The target is human RNA-binding protein 26 (RBM26), represented by this sequence: TKLELRKVPPELNNISKLNEHFSRFGTLVNLQVAYNGDPEGALIQFATYEEAKKAISSTEAVLNNRFIKVYWHRE

The starting antibody Fv, numbered sequentially along each chain, is: VH: QVQLQESGAGLVKPSETLSLTCGVAGGSFSGYFWSWIRQPPGKGLEWIGEIWHSGSTNYNPSLKSRVTISVDTSKSQFSLKLSSVTAADTAVYYCARVPFFDWDTGWFDYWGQGTLVTVSS VL: DIQMTQSPSILSASVGDRVTITCRASQSISSWLAWYQQKPGKAPTLVIYDASSLESGVPSRFSGTESGTEFTLTISSLQPDDFATYYCQQFDIYPITFGQGTKLEIK

Modelled complex:
Amino acid sequence: TKLELRKVPPELNNISKLNEHFSRFGTLVNLQVAYNGDPEGALIQFATYEEAKKAISSTEAVLNNRFIKVYWHRE
Amino acid sequence: QVQLQESGAGLVKPSETLSLTCGVAGGSFSGYFWSWIRQPPGKGLEWIGEIWHSGSTNYNPSLKSRVTISVDTSKSQFSLKLSSVTAADTAVYYCARVPFFDWDTGWFDYWGQGTLVTVSS
Amino acid sequence: DIQMTQSPSILSASVGDRVTITCRASQSISSWLAWYQQKPGKAPTLVIYDASSLESGVPSRFSGTESGTEFTLTISSLQPDDFATYYCQQFDIYPITFGQGTKLEIK
Repeated sequence: TKLELRKVPPELNNISKLNEHFSRFGTLVNLQVAYNGDPEGALIQFATYEEAKKAISSTEAVLNNRFIKVYWHRE
Repeated sequence: QVQLQESGAGLVKPSETLSLTCGVAGGSFSGYFWSWIRQPPGKGLEWIGEIWHSGSTNYNPSLKSRVTISVDTSKSQFSLKLSSVTAADTAVYYCARVPFFDWDTGWFDYWGQGTLVTVSS
Repeated sequence: DIQMTQSPSILSASVGDRVTITCRASQSISSWLAWYQQKPGKAPTLVIYDASSLESGVPSRFSGTESGTEFTLTISSLQPDDFATYYCQQFDIYPITFGQGTKLEIK
């Protein structure tokens, strides 16, 4: 249910911006910026797998920046 | 096969607005970014900006104050307007396609033939 | 902005030669680099993407490699069709930037 973002420009890597983009796909239960010490990283957790799958399968660039990468998070 | 073709006036007076349209045929318009790139005669390539099929744009900061890129999805077309032109804006203008597949993106896989726009009084 | 510096600016070579063209990024760009070929009066065409992946339809004599911030396009045995100008392009961050070009000429 968790997605990991990489290459998020620091000026866009904040809770308000990321919530604005990702809340359209479902209910967010966890959102961490600067994830794992990476100022360009973030963690997005949805309430369900299907919501997370909808987000990662989206053809919409994150925050209008096509270089931001979205991965499934591995524990 | 996807084909891109630029059209518009080849001569523009200084201080006026350069306006070009790129028509896209032979492929899907949705699911791609669409870019404008220019090349002054005898010089290298400069990225102008891009547009997502839904209308979201990114512009080169060096040109951002003068550039508008727009899209008409129903016609499979996108356009460039560059305002307040000078002789420095004389160039061959190319439209190009950017794939965006599974978060993999960045290169230009199809280009139009290019159109020369001359800024001259 | 990421500056892409190509070398040499002009390369003279003969059919059958192995040639290399380099492109250096002003900062790390991982593998986010493409190479284009451009013939006079024509649009650029994609040769290599992701630093080393060959575009469909491009002859196997073309290859790309990377080491740190330096990227190399190699043509293993130069053919007459290969005389052109070559550009590298980074796609790590906005704005998209190109190298200044390398003109490959017949000797």

All structures, and all judgements of whether a change strengthens, weakens or maintains binding, are computed rather than measured.

The first design, heavy V98->N in CDR-H3, is inferior to the start by the score. The valine rests against target R66, whereas the asparagine variant cannot be placed reliably on the target, so its contacts are unknown.

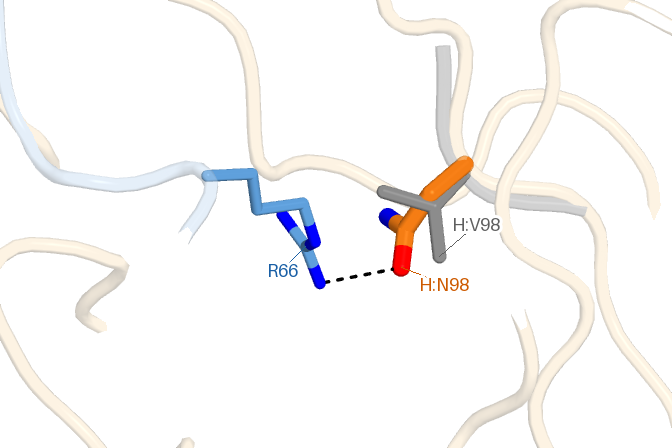
Heavy V98->N is shown beside target R66, with the old side chain in gray, the new one in orange and the target in blue. Dashes in these pictures mark polar contacts in a single prediction; a bond that most other predictions lack is treated as absent in the text.

Heavy V98->Y is also expected to reduce affinity relative to the start. No dependable complex is obtained, although a ring so much larger than valine may plausibly crowd the space next to target R66.

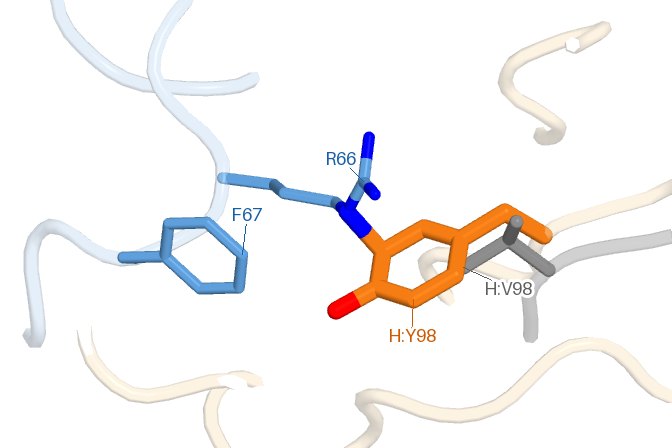
Heavy V98->Y is shown with target R66 and F67.

With heavy V98->G, the score again falls below that of the start, and the binding geometry is uncertain. Glycine removes the side chain that meets target R66 and adds backbone flexibility, either of which could be costly.

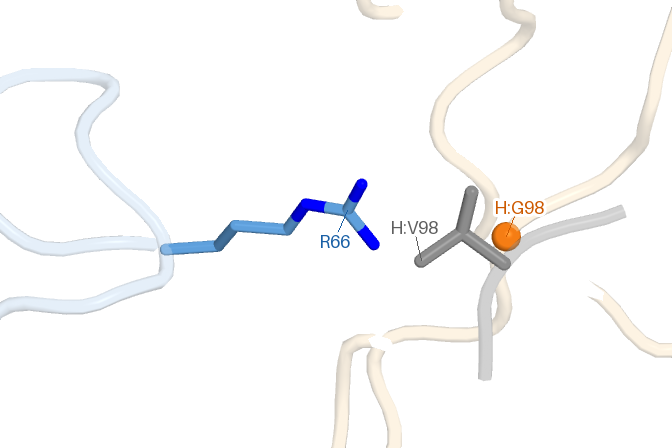
Heavy V98->G is drawn next to target R66.

Heavy V98->S is expected to enhance affinity greatly. A hydrogen bond to target R66 replaces the nonpolar contact of valine. The gain comes despite losses elsewhere: heavy W52 leaves target T59, and hydrogen bonds disappear between heavy N58 and the target N64 side chain and between light Y94 and the target R66 backbone. Taken together, the variants suggest that this position rewards a very small polar group, since asparagine and tyrosine are larger, and glycine and valine have no side-chain acceptor for arginine. The serine variant becomes the working design.

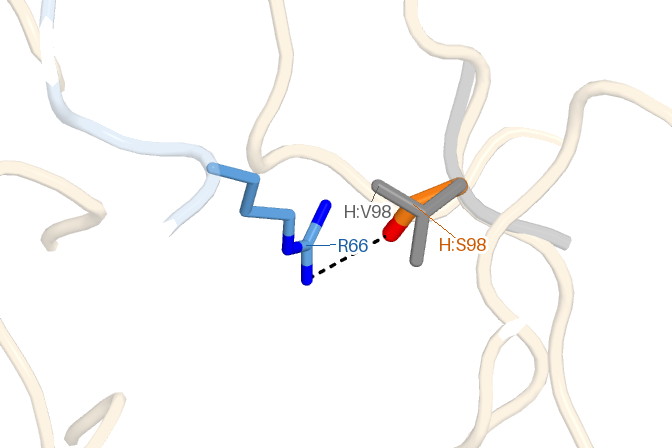
Heavy V98->S is drawn next to target R66.

The next design combines light F91->I and light Y94->W in CDR-L3, and is far inferior to the working design by the score. Both original rings lie against target F67, and light Y94 also meets target N65. The variant has no trustworthy placement. Disrupted aromatic packing is a reasonable explanation, but the effects of the two changes cannot be separated.

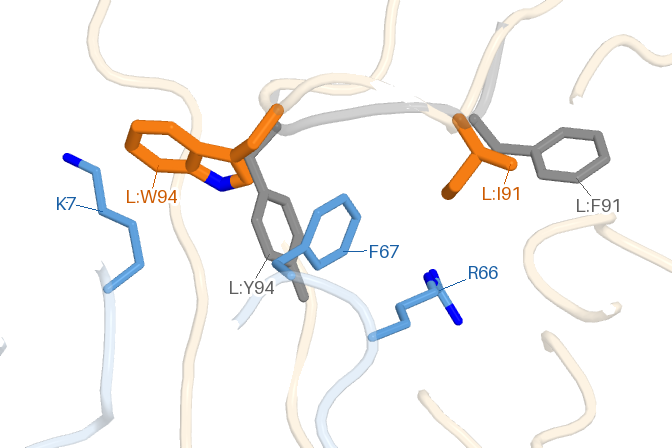
Light F91->I and Y94->W appear with target K7, R66 and F67, with the old binder superimposed on the new pose.

Pairing heavy W52->Y in CDR-H2 with light I96->L in CDR-L3 gives a design that is superior by the score. Where the tryptophan forms a hydrogen bond with target E60, the tyrosine bonds to the backbone of target T59. The leucine keeps the isoleucine's contact with target F67, although light F91 loses its own. The hydroxyl may suit the exposed loop backbone, or the differently branched leucine may fit the ring better, but neither change is tested alone. Both enter the working design.

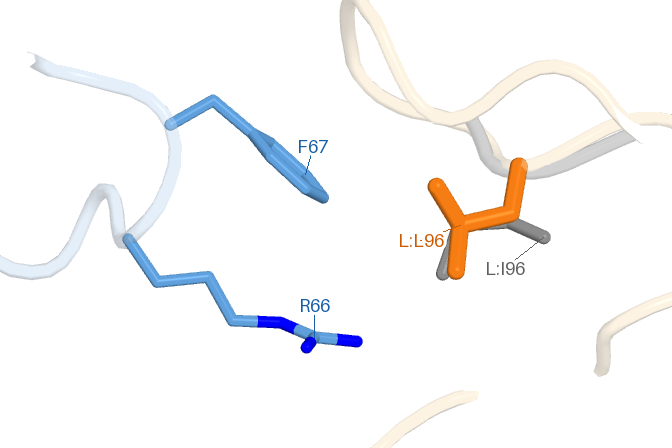
Light I96->L is shown with target R66 and F67.

Heavy F33->T, in CDR-H1, leaves predicted affinity essentially unchanged. Threonine touches target R66 as phenylalanine does. Heavy Y52 shifts its hydrogen bond from the backbone of target T59 to that of R66 and gains contact with target A61 and N64, while packing is lost between heavy E50 and target R66 and between heavy F100 and target A61. These shifts may offset one another, and the change is not retained.

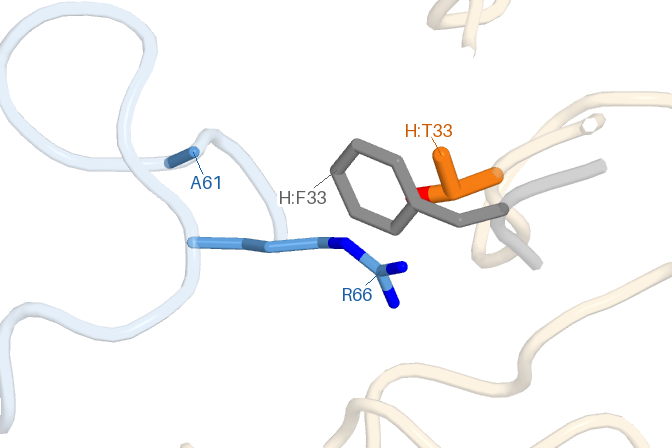
Heavy F33->T appears alongside target A61 and R66.

Heavy F33->H is likewise about level with the working design by the score. Histidine preserves the contact with target R66. Heavy Y52 adds a hydrogen bond to target T59 and contact with target E60, and heavy N58 regains its bond to the target N64 side chain, but heavy F100 parts from target A61 and R66. Polar gains appear to balance lost packing, and phenylalanine stays.

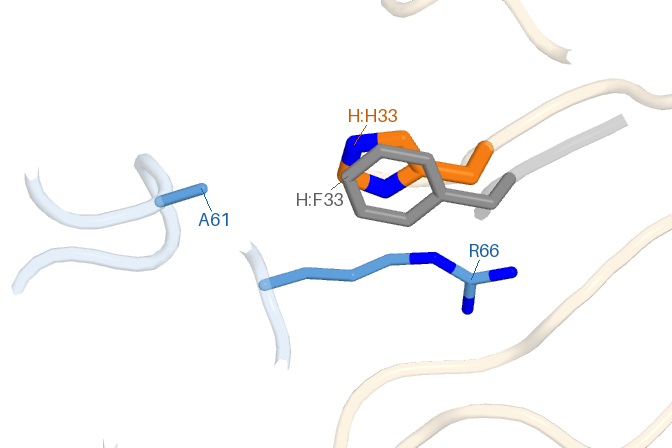
Heavy F33->H appears alongside target A61 and R66.

Light Y94->I is expected to reduce affinity sharply. The tyrosine lies against target N65 and F67, and without it no credible complex is modelled. A short, branched side chain probably cannot replace the broad, flat surface that the ring offers this loop.

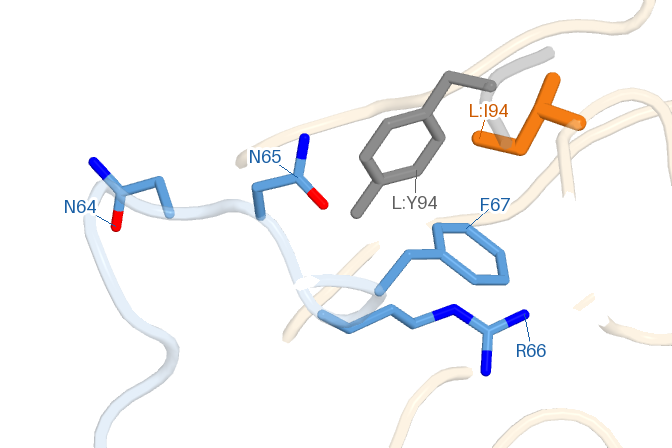
Light Y94->I is shown among target N64, N65, R66 and F67.

Heavy F33->Y is superior by the score and joins the working design. Tyrosine sits against target R66, as do phenylalanine, threonine and histidine at this position, so the contacts do not explain its advantage.

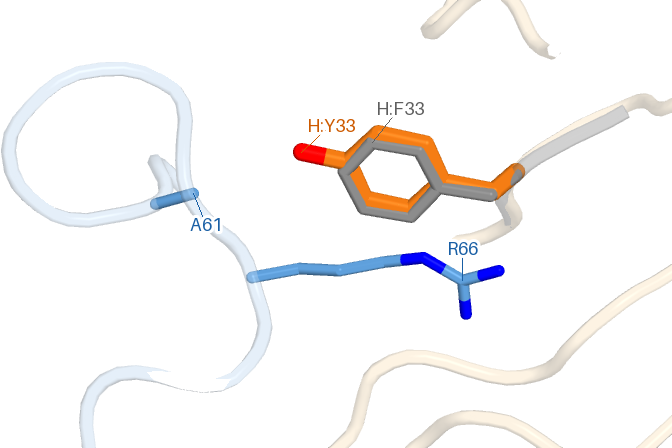
Heavy F33->Y appears alongside target A61 and R66.

For heavy T105->Y together with light Y94->W, a large reduction in affinity is expected. In the working design, heavy T105 forms a hydrogen bond with target R66 and nestles against both R66 and F67, while light Y94 meets target N65 and F67. The variant's binding mode is unresolved, and the bulkier residues may overfill this region. Light Y94->W has now featured in two unfavorable pairs, which casts suspicion on it without isolating its effect.

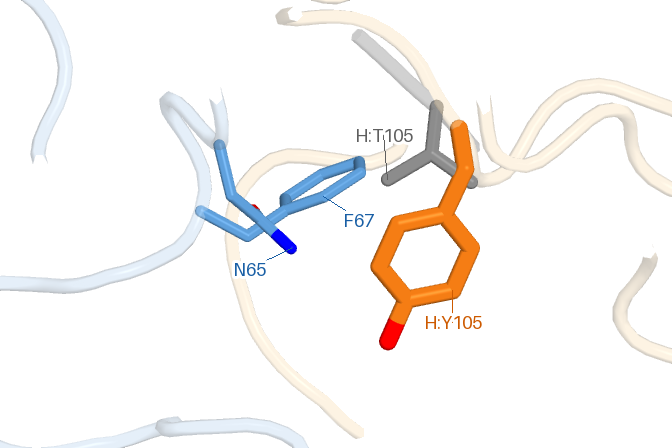
Heavy T105->Y is drawn with target N65 and F67, with the old binder overlaid on the new pose.

A design carrying heavy Y52->L and heavy N58->Y is far inferior to the working design by the score. Heavy Y52 touches target T59 and bonds to its backbone, and heavy N58 bonds to both the backbone and the side chain of target N64. No reliable arrangement emerges for the variant. Leucine lacks a hydroxyl and tyrosine cannot mimic a compact amide, so either change could undo this polar attachment.

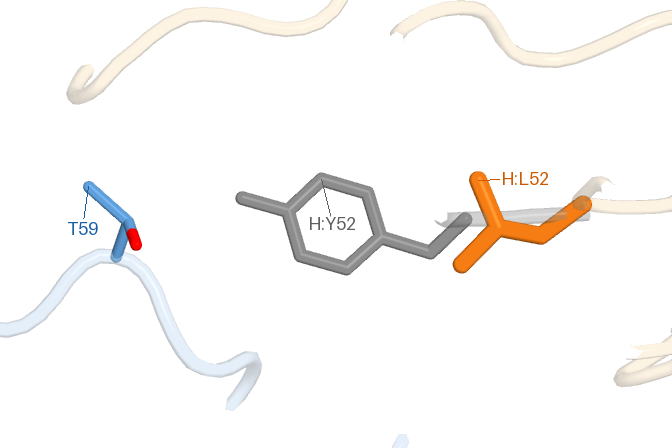
Heavy Y52->L is shown beside target T59.

Heavy W103->Y, in CDR-H3, is expected to reduce affinity. The tryptophan bonds to the backbone of target I56 and lies against target I56, V62, K69 and V70. Tyrosine bonds instead to the backbone of target A55, keeping the packing with I56 and V70 and the bond from its own backbone to K69. It gives up packing with target V62 and K69, and heavy Y52 no longer rests against target T59. The smaller ring probably covers this largely hydrophobic patch less completely, and tryptophan is kept.

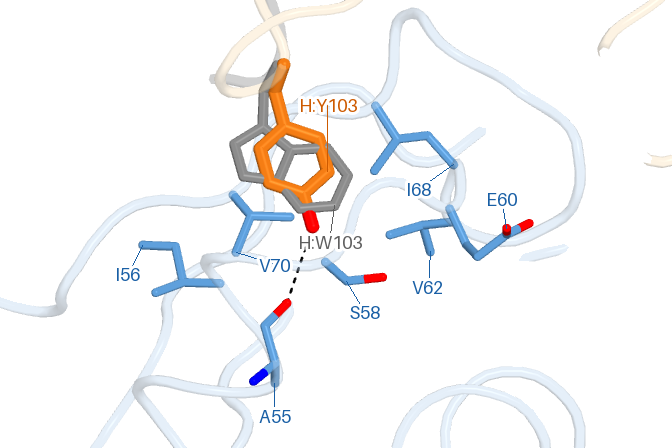
Heavy W103->Y is shown among target residues including A55, I56, V62 and V70.

Light L96->F is far inferior to the working design by the score. Phenylalanine retains the leucine's contact with target F67 and also reaches target R66. Heavy W103 gains contact with target A61, heavy D104 a salt bridge with target K69, and light Y94 a hydrogen bond to target R66. However, heavy Y52 loses its hold on target T59, and the heavy T57 backbone no longer bonds to target N64. The larger ring may push the target loop away from CDR-H2, at a cost that the new contacts do not repay.

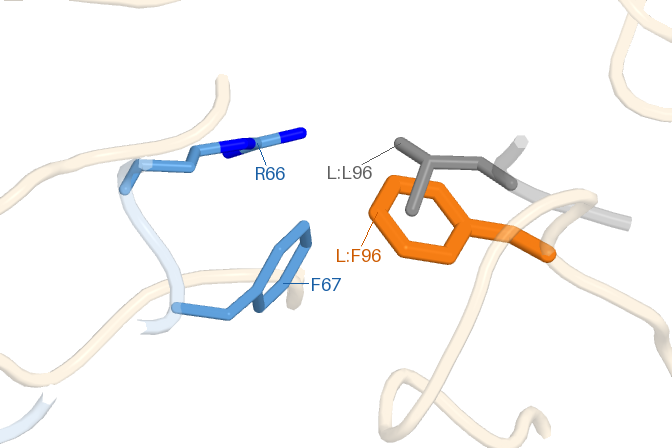
Light L96->F is shown with target R66 and F67.

The best design overall carries heavy F33->Y, W52->Y and V98->S with light I96->L. It is far superior to the start by the score, and its interface is predicted with confidence.

Its sequence is: VH: QVQLQESGAGLVKPSETLSLTCGVAGGSFSGYYWSWIRQPPGKGLEWIGEIYHSGSTNYNPSLKSRVTISVDTSKSQFSLKLSSVTAADTAVYYCARSPFFDWDTGWFDYWGQGTLVTVSS VL: DIQMTQSPSILSASVGDRVTITCRASQSISSWLAWYQQKPGKAPTLVIYDASSLESGVPSRFSGTESGTEFTLTISSLQPDDFATYYCQQFDIYPLTFGQGTKLEIK

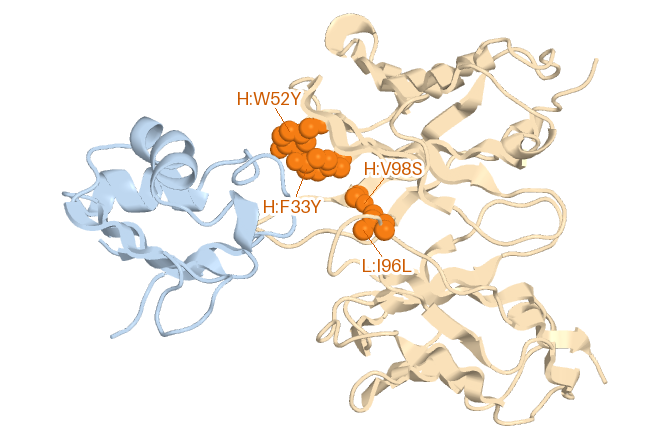
The whole final complex is shown with the target in pale blue, the binder in pale orange and the side chains that differ from the start as orange spheres.

The predictions favor a binder that closely surrounds target R66 and F67. At R66, they favor a small hydrogen-bonding serine at heavy 98 and tyrosine at heavy 33, a comparatively tolerant position. The heavy E50 salt bridge, the heavy F100 ring and the heavy T105 hydroxyl complete this site, although none is varied alone. At F67, the preferred partners are tyrosine at light 94 and a medium-sized aliphatic residue at light 96.

Around this center, the favored design holds target T59 and N64 through hydrogen bonds from heavy Y52, T57 and N58, and covers target I56, V62 and V70 with the large indole of heavy W103. Light D92, which is never varied, pairs with target K7. The predictions argue against asparagine, tyrosine or glycine at heavy 98, isoleucine at light 94 and a smaller ring at heavy 103. They also disfavor added bulk near target R66 and F67 at light 96, even though it brings new contacts.